# Redesigning a nanobody against cold shock protein

The target was cold shock protein: MATGTVDFFNDTGGYGFIDTEDSDEDVFFHMEDIDGPDLEEGQEVEFEIEQADKGPRAKNLTRL

The starting nanobody, numbered sequentially along its chain, was: QVQLVETGGGLVQPGGSLRLSCTASGFTISKSTMNWVRQAPGKGLEWLSGITGREGKIYYADSVKGRFTISRDNAKNTLYLQMNSLQPDDTAVYFCAKGPLFLSEYLSLREALYYWGQGTQVTVSS

Here is the predicted structure of the unmutated complex.
Amino acid sequence: MATGTVDFFNDTGGYGFIDTEDSDEDVFFHMEDIDGPDLEEGQEVEFEIEQADKGPRAKNLTRL
Amino acid sequence: QVQLVETGGGLVQPGGSLRLSCTASGFTISKSTMNWVRQAPGKGLEWLSGITGREGKIYYADSVKGRFTISRDNAKNTLYLQMNSLQPDDTAVYFCAKGPLFLSEYLSLREALYYWGQGTQVTVSS
């Protein structure tokens, strides 16, 4: 279980990035990965990091 | 407010060298994946090099490997690109950008690199 802050969120495109110390790169998320209330830039979040072929992706994003 | 400002472009003769600088504000480059990208006249974007945040792993496109060197100065929050052995084909606008490396499965280069500078012109000509 990792924690971080939503650094960028493109509402229209339905994707964003999380800044976290639990990953060497910014962690990608899609709006489908949000579990619960919607997110905004600056929101602190808790999530699971899934290591994909093309880098880390967040799953089960929830607000803190 | 996130801002990236490139400087150091200019006119240089073939075989010459330039060092580009990119000063960041609104975030800390030592914790971010940073990239250099260029766009030649009438062409698409070409990714050149990147450096990952905490681990600082460095990657280069084959087209510039051995000639270009990416680096950063964390105290100045500044990213650099040292360009050596420049040729006319290196003429382009050079951008620094923040975003993760190698996200082609999900996003185009323009989408994956989500903060961009304004660019600096490099012209290699006799």

All structures and binding outcomes here came from computer modelling, and none was measured.

## 1. Arg54Asn, Pro100His and Tyr106Asp

Basically, putting Arg54Asn, Pro100His and Tyr106Asp into the binder pushed predicted binding downward. CDR2 lost a positive charge, while CDR3 lost a rigid proline and traded an aromatic ring for an acid. Neither this design nor the start could be placed reliably on the target, so contacts could not explain the drop. The start remained the baseline.

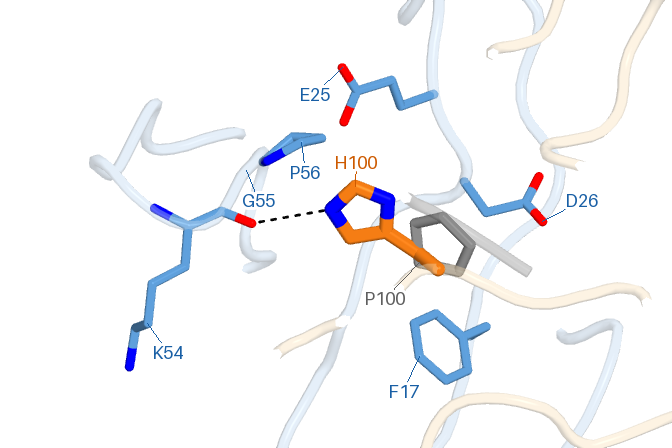
Pro100His near target Phe17, Glu25 and Asp26, with the old side chain gray, the new one orange and target residues blue. Here and below, any dashes link polar atoms that lie close in one sampled model; the text counts only contacts that most of the models share.

## 2. Leu103Ile and Tyr114Phe

For the binder carrying Leu103Ile and Tyr114Phe in CDR3, modelled association was favored over the baseline. A credible binding position emerged, with binder Phe114 against target Asp7, Phe8 and Phe17, and binder Ile103 just grazing target Lys54. A ring without a hydroxyl may have suited that aromatic patch, although neither replacement was tested alone. Both were carried forward.

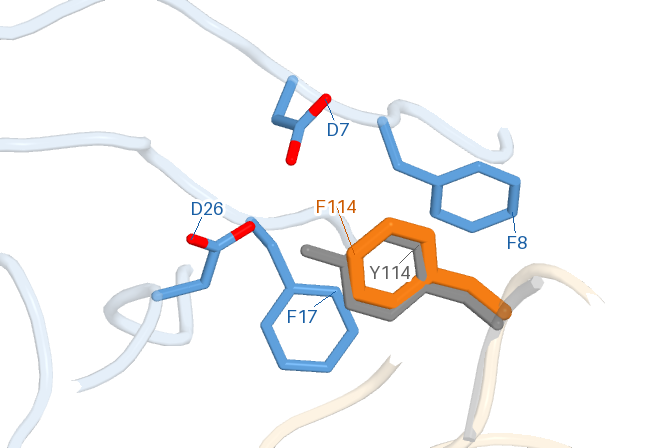
Tyr114Phe beside target Asp7, Phe8, Phe17 and Asp26.

## 3. Glu55Asn and Ala112Phe

Glu55Asn in CDR2 and Ala112Phe in CDR3 were predicted to make a far looser binder. In the baseline, binder Glu55 had hydrogen-bonded through its backbone to target Asp24, despite their like charges, and binder Ala112 had brushed target Phe17. The new design had no dependable placement, leaving the cause unclear, and was dropped.

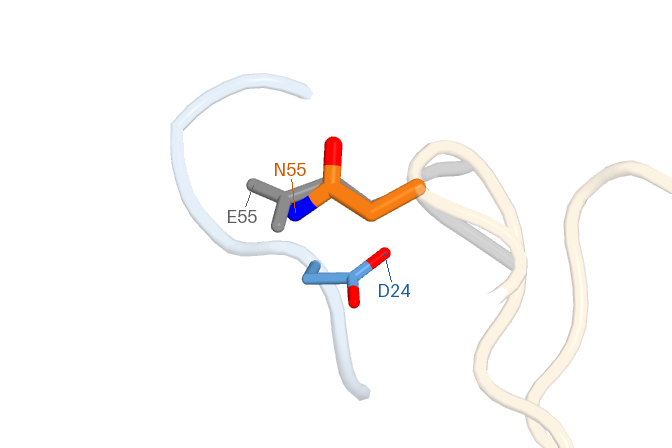
Glu55Asn near target Asp24, overlaid on the earlier design's pose.

## 4. Arg54Lys

With Arg54Lys in CDR2, the target was expected to be held about equally tightly. Like arginine, the lysine formed a salt bridge with target Asp19, lay against Glu21 and made a backbone hydrogen bond to Asp24, against which it also packed. Either positive side chain apparently served this acidic stretch at this stage. The baseline kept Arg54.

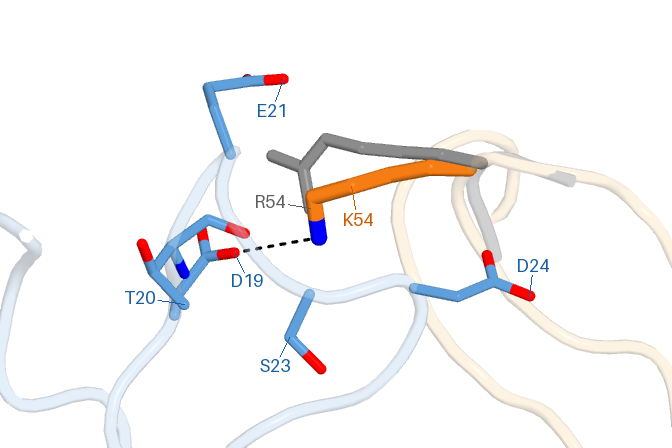
Arg54Lys among target Asp19, Glu21 and Asp24.

## 5. Ser104Gly and Leu107Tyr

The affinity prediction for Ser104Gly with Leu107Tyr was a decline from the baseline. In the binder's CDR3, Ser104 had rested on target Phe28, and Leu107 on target Tyr15, Phe17 and Phe28. Afterwards the binder could not be positioned with confidence. A bulkier, more polar tyrosine may have fitted those rings poorly, but its effect could not be separated from the glycine's. Neither was kept.

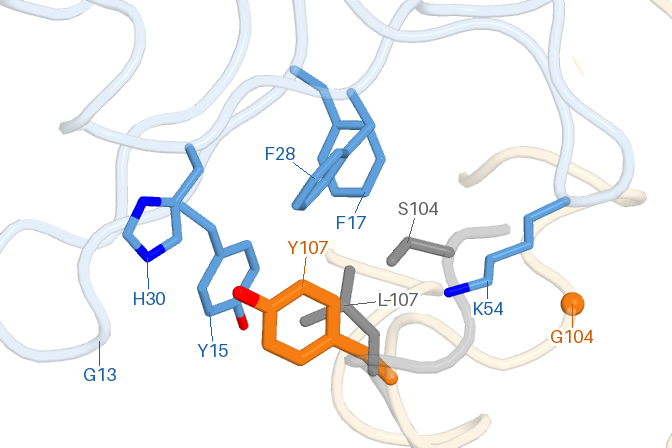
Leu107Tyr and Ser104Gly near target Tyr15, Phe17, Phe28 and Lys54.

## 6. Thr33Ala and Leu101Met

As far as predicted binding went, Thr33Ala in CDR1 with Leu101Met in CDR3 was roughly neutral. Alanine gave up threonine's hydrogen bond to target Glu25 but packed against that residue, while methionine preserved leucine's backbone bond to it. A new backbone bond between binder Gly53 and target Asp24 may have offset the loss. The baseline stayed unchanged.

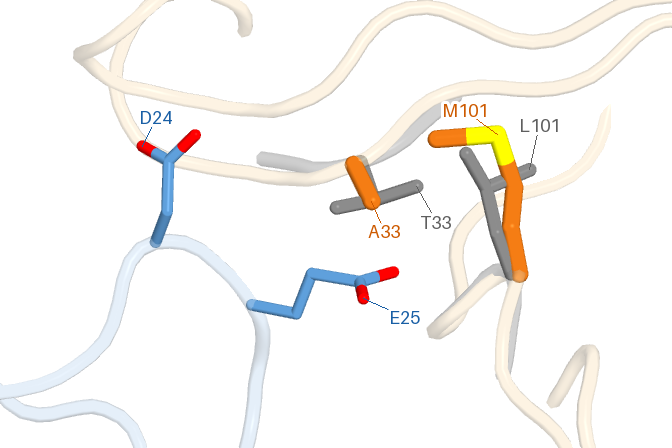
Thr33Ala and Leu101Met beside target Asp24 and Glu25.

## 7. Thr52Asn, Glu55His and Glu111Arg

Together, Thr52Asn, Glu55His and Glu111Arg pushed computed binding sharply downward. Binder Thr52 and Glu55 in CDR2 had both hydrogen-bonded to target Asp24, while Glu111 in CDR3 had only skimmed target Tyr15 and Phe17. Disturbing the hold on Asp24 was a possible cause, but no reliable complex was available to check. The set was discarded.

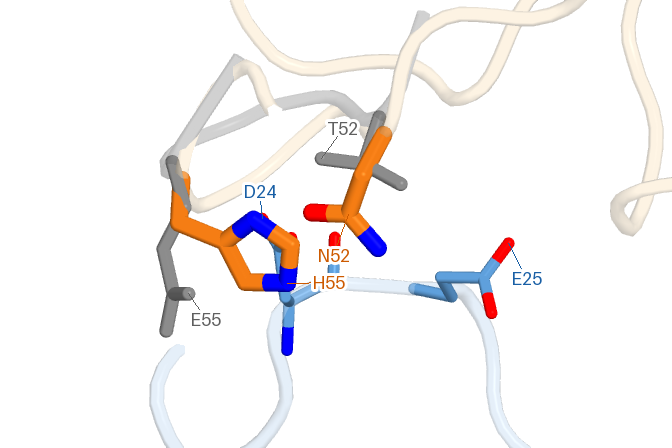
Thr52Asn and Glu55His near target Asp24 and Glu25, overlaid on the earlier design's pose.

## 8. Ala112Arg

For the binder carrying Ala112Arg in CDR3, predicted association was strongly favored over the baseline. Arginine only grazed target Phe17, as alanine had, so its own contacts did not explain the gain.

Elsewhere, binder Arg54 gained a backbone-to-backbone bond with target Asp24, binder Phe102 gained a backbone bond to target Glu25, and binder Ile103 settled onto target Phe28. Binder Glu105 stopped packing against target Lys54. The arginine may have reseated the loop or complemented the target's overall negative charge. This became the baseline.

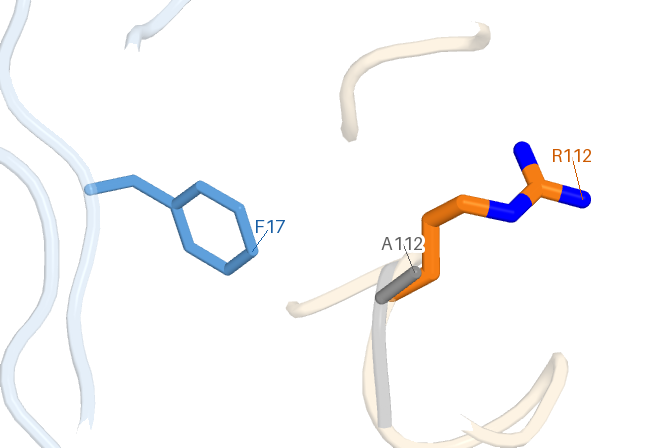
Ala112Arg beside target Phe17.

## 9. Leu101Asn

Leu101Asn in CDR3 made a much looser binder in the prediction. Its backbone bond to target Glu25 survived, and binder Phe102 even gained packing on target Glu25, Gly55 and Pro56. However, binder Thr33 lost its hydrogen bond and packing with Glu25, and binder Arg54 lost its backbone pairing with target Asp24.

Since methionine had been tolerated in design 6, position 101 probably needed a hydrophobic side chain to keep the loops arranged. Leucine stayed.

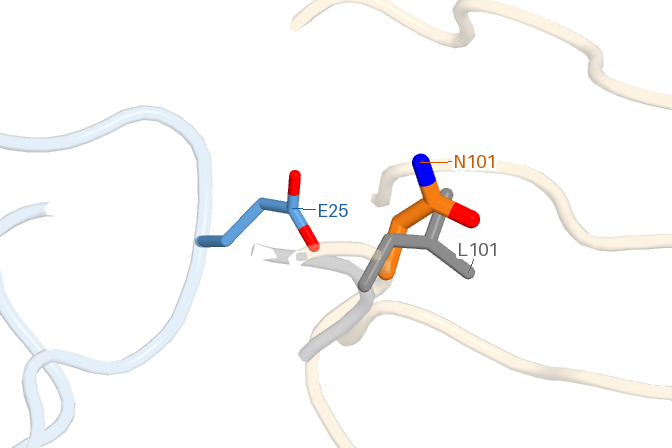
Leu101Asn beside target Glu25.

## 10. Arg54Lys and Leu101Asn

With Arg54Lys and Leu101Asn, the target was expected to be held far more weakly. Binder Arg54 had engaged target Asp19, Thr20, Glu21 and Asp24, and binder Leu101 had bonded to target Glu25, but the new design lacked a convincing placement. Leu101Asn had been very costly alone, so it could have accounted for this without any harm from lysine. Neither was adopted.

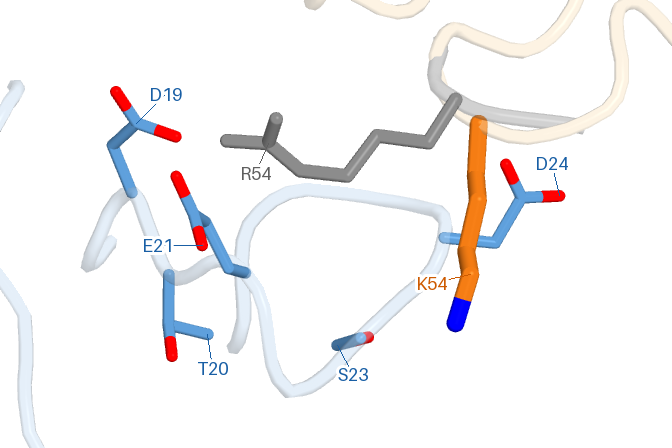
Arg54Lys near target Asp19, Thr20, Glu21 and Asp24, overlaid on the earlier design's pose.

## 11. Arg54Lys, Ser104Gly and Arg110Glu

Computed affinity with Arg54Lys, Ser104Gly and Arg110Glu showed a decline from the baseline. Binder Lys54 kept the salt bridge to target Asp19 but lacked arginine's bond to the Thr20 backbone and its backbone pairing with Asp24. Binder Gly104 barely reached target Lys54, and position 110 made no lasting contact with either side chain.

CDR3 also shifted its contacts: Ile103 moved from target Phe28 to Phe17, and binder Glu105 took over its backbone bond with target Lys54. No single replacement could be blamed, and the baseline stood.

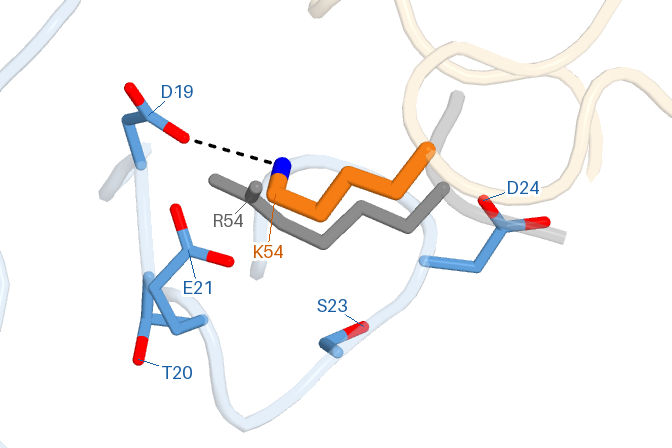
Arg54Lys with target Asp19, Thr20, Glu21 and Asp24.

## 12. Pro100Gly, Ile103Leu and Arg112Gly

For modelled binding, the CDR3 replacements Pro100Gly, Ile103Leu and Arg112Gly were highly detrimental. Binder Pro100 had packed against target Phe17 and Glu25, and binder Ile103 against target Phe28. No trustworthy complex remained. Losing the helpful Arg112 and making the loop more flexible with glycines were both plausible causes. None was carried forward.

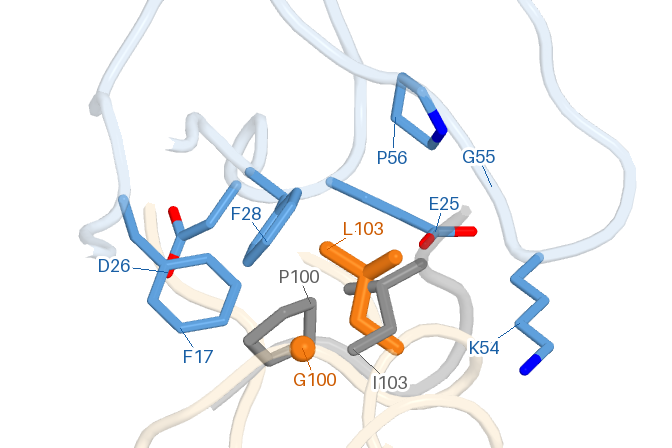
Ile103Leu and Pro100Gly near target Phe17, Glu25, Phe28 and Lys54.

## 13. Glu55Ser, Phe102Tyr and Tyr115Leu

Basically, Glu55Ser, Phe102Tyr and Tyr115Leu drove predicted binding steeply downward. Some contacts looked attractive: binder Ser55 replaced a like-charge pairing with a hydrogen bond to target Asp24, and binder Tyr102 added packing and bonds to the backbone of target Asp26 and Phe28.

However, binder Leu115 lost tyrosine's bond to the target Asp7 backbone and its packing on Phe8. Binder Ile103 lost its grip on target Phe28 and Lys54, and binder Arg54 its backbone pairing with Asp24. Those losses apparently outweighed the gains, and the design was set aside.

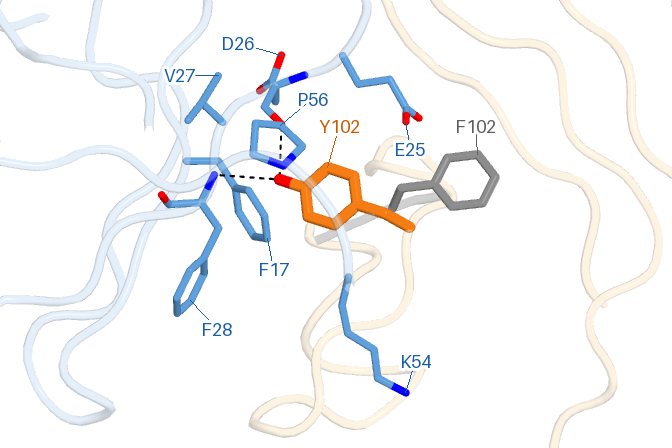
Phe102Tyr among target Glu25, Asp26, Phe28 and Pro56.

## 14. Ser104Gly, Tyr106Asn and Arg110Glu

For the binder carrying Ser104Gly, Tyr106Asn and Arg110Glu in CDR3, computed association was favored over the baseline. Where serine had made only glancing contacts, the Gly104 backbone hydrogen-bonded to target Gly55, Pro56 and Arg57. Binder Asn106 bonded to target Lys54, whereas tyrosine had made no stable contact. Position 110 still made none.

Design 11 had shared Ser104Gly and Arg110Glu without forming these bonds, so any benefit of glycine's flexibility seemed to depend on having Asn106, keeping Arg54, or both. All three replacements entered the baseline.

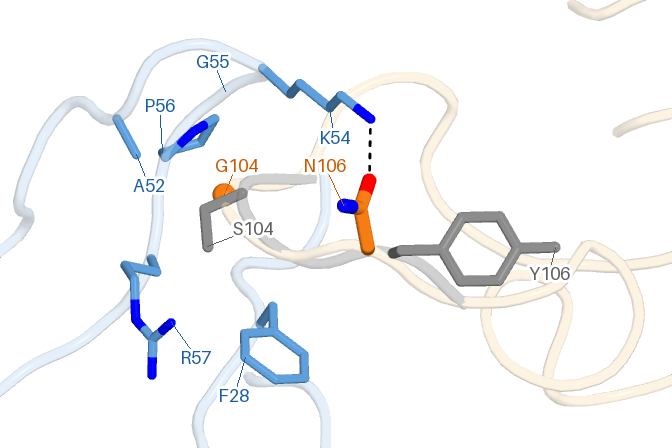
Ser104Gly and Tyr106Asn beside target Lys54, Gly55, Pro56 and Arg57.

## 15. Glu55His

Glu55His in CDR2 was predicted to make the binder looser than the baseline. Histidine kept the backbone bond and packing with target Asp24, added a hydrogen bond and removed the like-charge pairing, so the contacts did not explain the decline. Glu55 was retained.

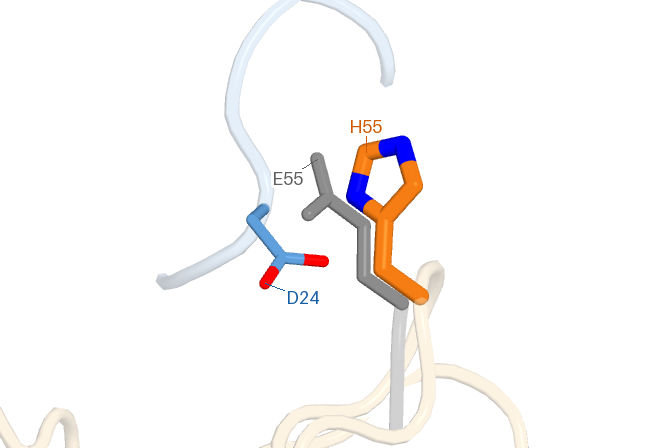
Glu55His beside target Asp24.

## 16. Asn106Tyr and Phe114Tyr

With Asn106Tyr and Phe114Tyr, both reversions in CDR3, the target was expected to be held much more weakly. Binder Tyr106 lost the bond to target Lys54. Binder Tyr114 kept the ring's packing and added hydrogen bonds to target Asp7 and Asp26.

Meanwhile, binder Thr33 lost packing on target Glu25, and binder Arg54 and Gly104 lost backbone pairings with target Asp24 and Pro56, respectively. Accommodating the hydroxyl at 114 may have shifted the binder, though either replacement could have been responsible. Both were rejected.

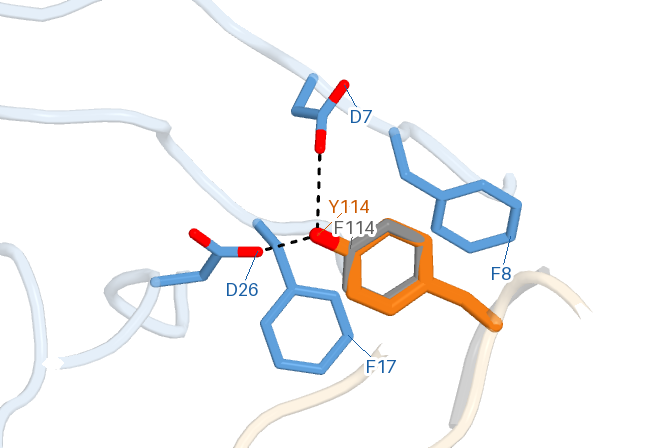
Phe114Tyr among target Asp7, Phe8, Phe17 and Asp26.

## 17. Thr52Ala and Gly104Asp

The affinity prediction for Thr52Ala with Gly104Asp was a decline from the baseline. Binder Ala52 lost threonine's hydrogen bond to target Asp24 and now only brushed Asp24 and Glu25. Binder Asp104 packed against target Ala52 and Lys54 and kept the bond to Arg57, but lost the backbone bonds with Gly55 and Pro56. Either loss could have mattered, and the baseline was kept.

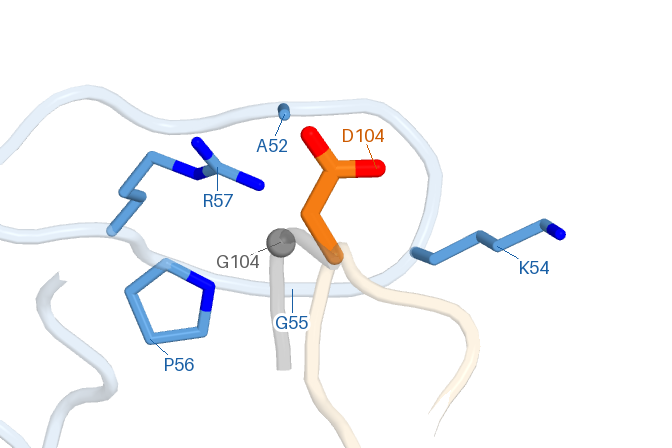
Gly104Asp near target Ala52, Lys54, Gly55, Pro56 and Arg57.

## 18. Phe114Met

As far as predicted binding went, Phe114Met in CDR3 was detrimental. Methionine still lay against target Phe8 and Phe17 but no longer against Asp7, and binder Glu111 exchanged packing on target Tyr15 for a backbone bond. A flat, rigid ring probably covered this patch better than a flexible chain. Phe114 stayed.

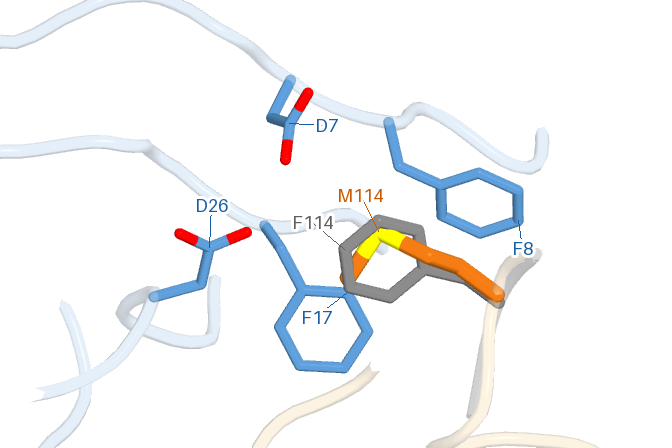
Phe114Met beside target Asp7, Phe8 and Phe17.

## The resulting nanobody and the target's preferences

Design 14 was the best overall, with far better predicted binding than the start. It carried Leu103Ile, Ser104Gly, Tyr106Asn, Arg110Glu, Ala112Arg and Tyr114Phe, all in CDR3.

Its sequence was: QVQLVETGGGLVQPGGSLRLSCTASGFTISKSTMNWVRQAPGKGLEWLSGITGREGKIYYADSVKGRFTISRDNAKNTLYLQMNSLQPDDTAVYFCAKGPLFIGENLSLEERLFYWGQGTQVTVSS

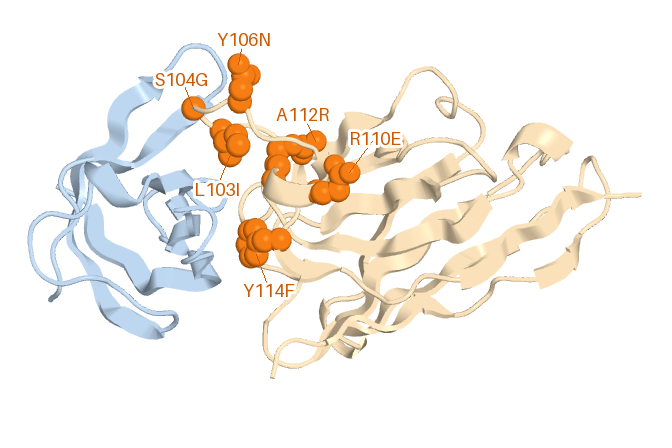
The whole final complex, with the target pale blue, the binder pale orange and side chains that differ from the start as orange spheres.

On the target's aromatic face (Phe8, Tyr15, Phe17 and Phe28), the predictions favored largely hydrophobic cover from binder Pro100, Ile103, Leu107, Phe114 and Tyr115. The clearest evidence was for phenylalanine at 114. Nearby, binder Lys98 and Glu105 formed salt bridges with target Asp7 and Arg57, though neither was varied.

Along the target's acidic stretch from Asp19 to Glu25, the favored binder offered hydroxyls at Thr33 and Thr52 and a positive charge at Arg54. Alanine at 33 and lysine at 54 were each tolerated on an earlier baseline. Against target Lys54 to Arg57, the predictions favored backbone bonding from binder Ile103 and Gly104, accompanied by a small polar Asn106. They also favored arginine at binder position 112 and a hydrophobic residue at 101, although those side chains hardly engaged the target.

The predictions argued against asparagine at 101, methionine at 114 and replacing Glu55, despite its seemingly awkward charge. Above all, they disfavored designs that gained local contacts while giving up backbone hydrogen bonds made by CDR2 and CDR3.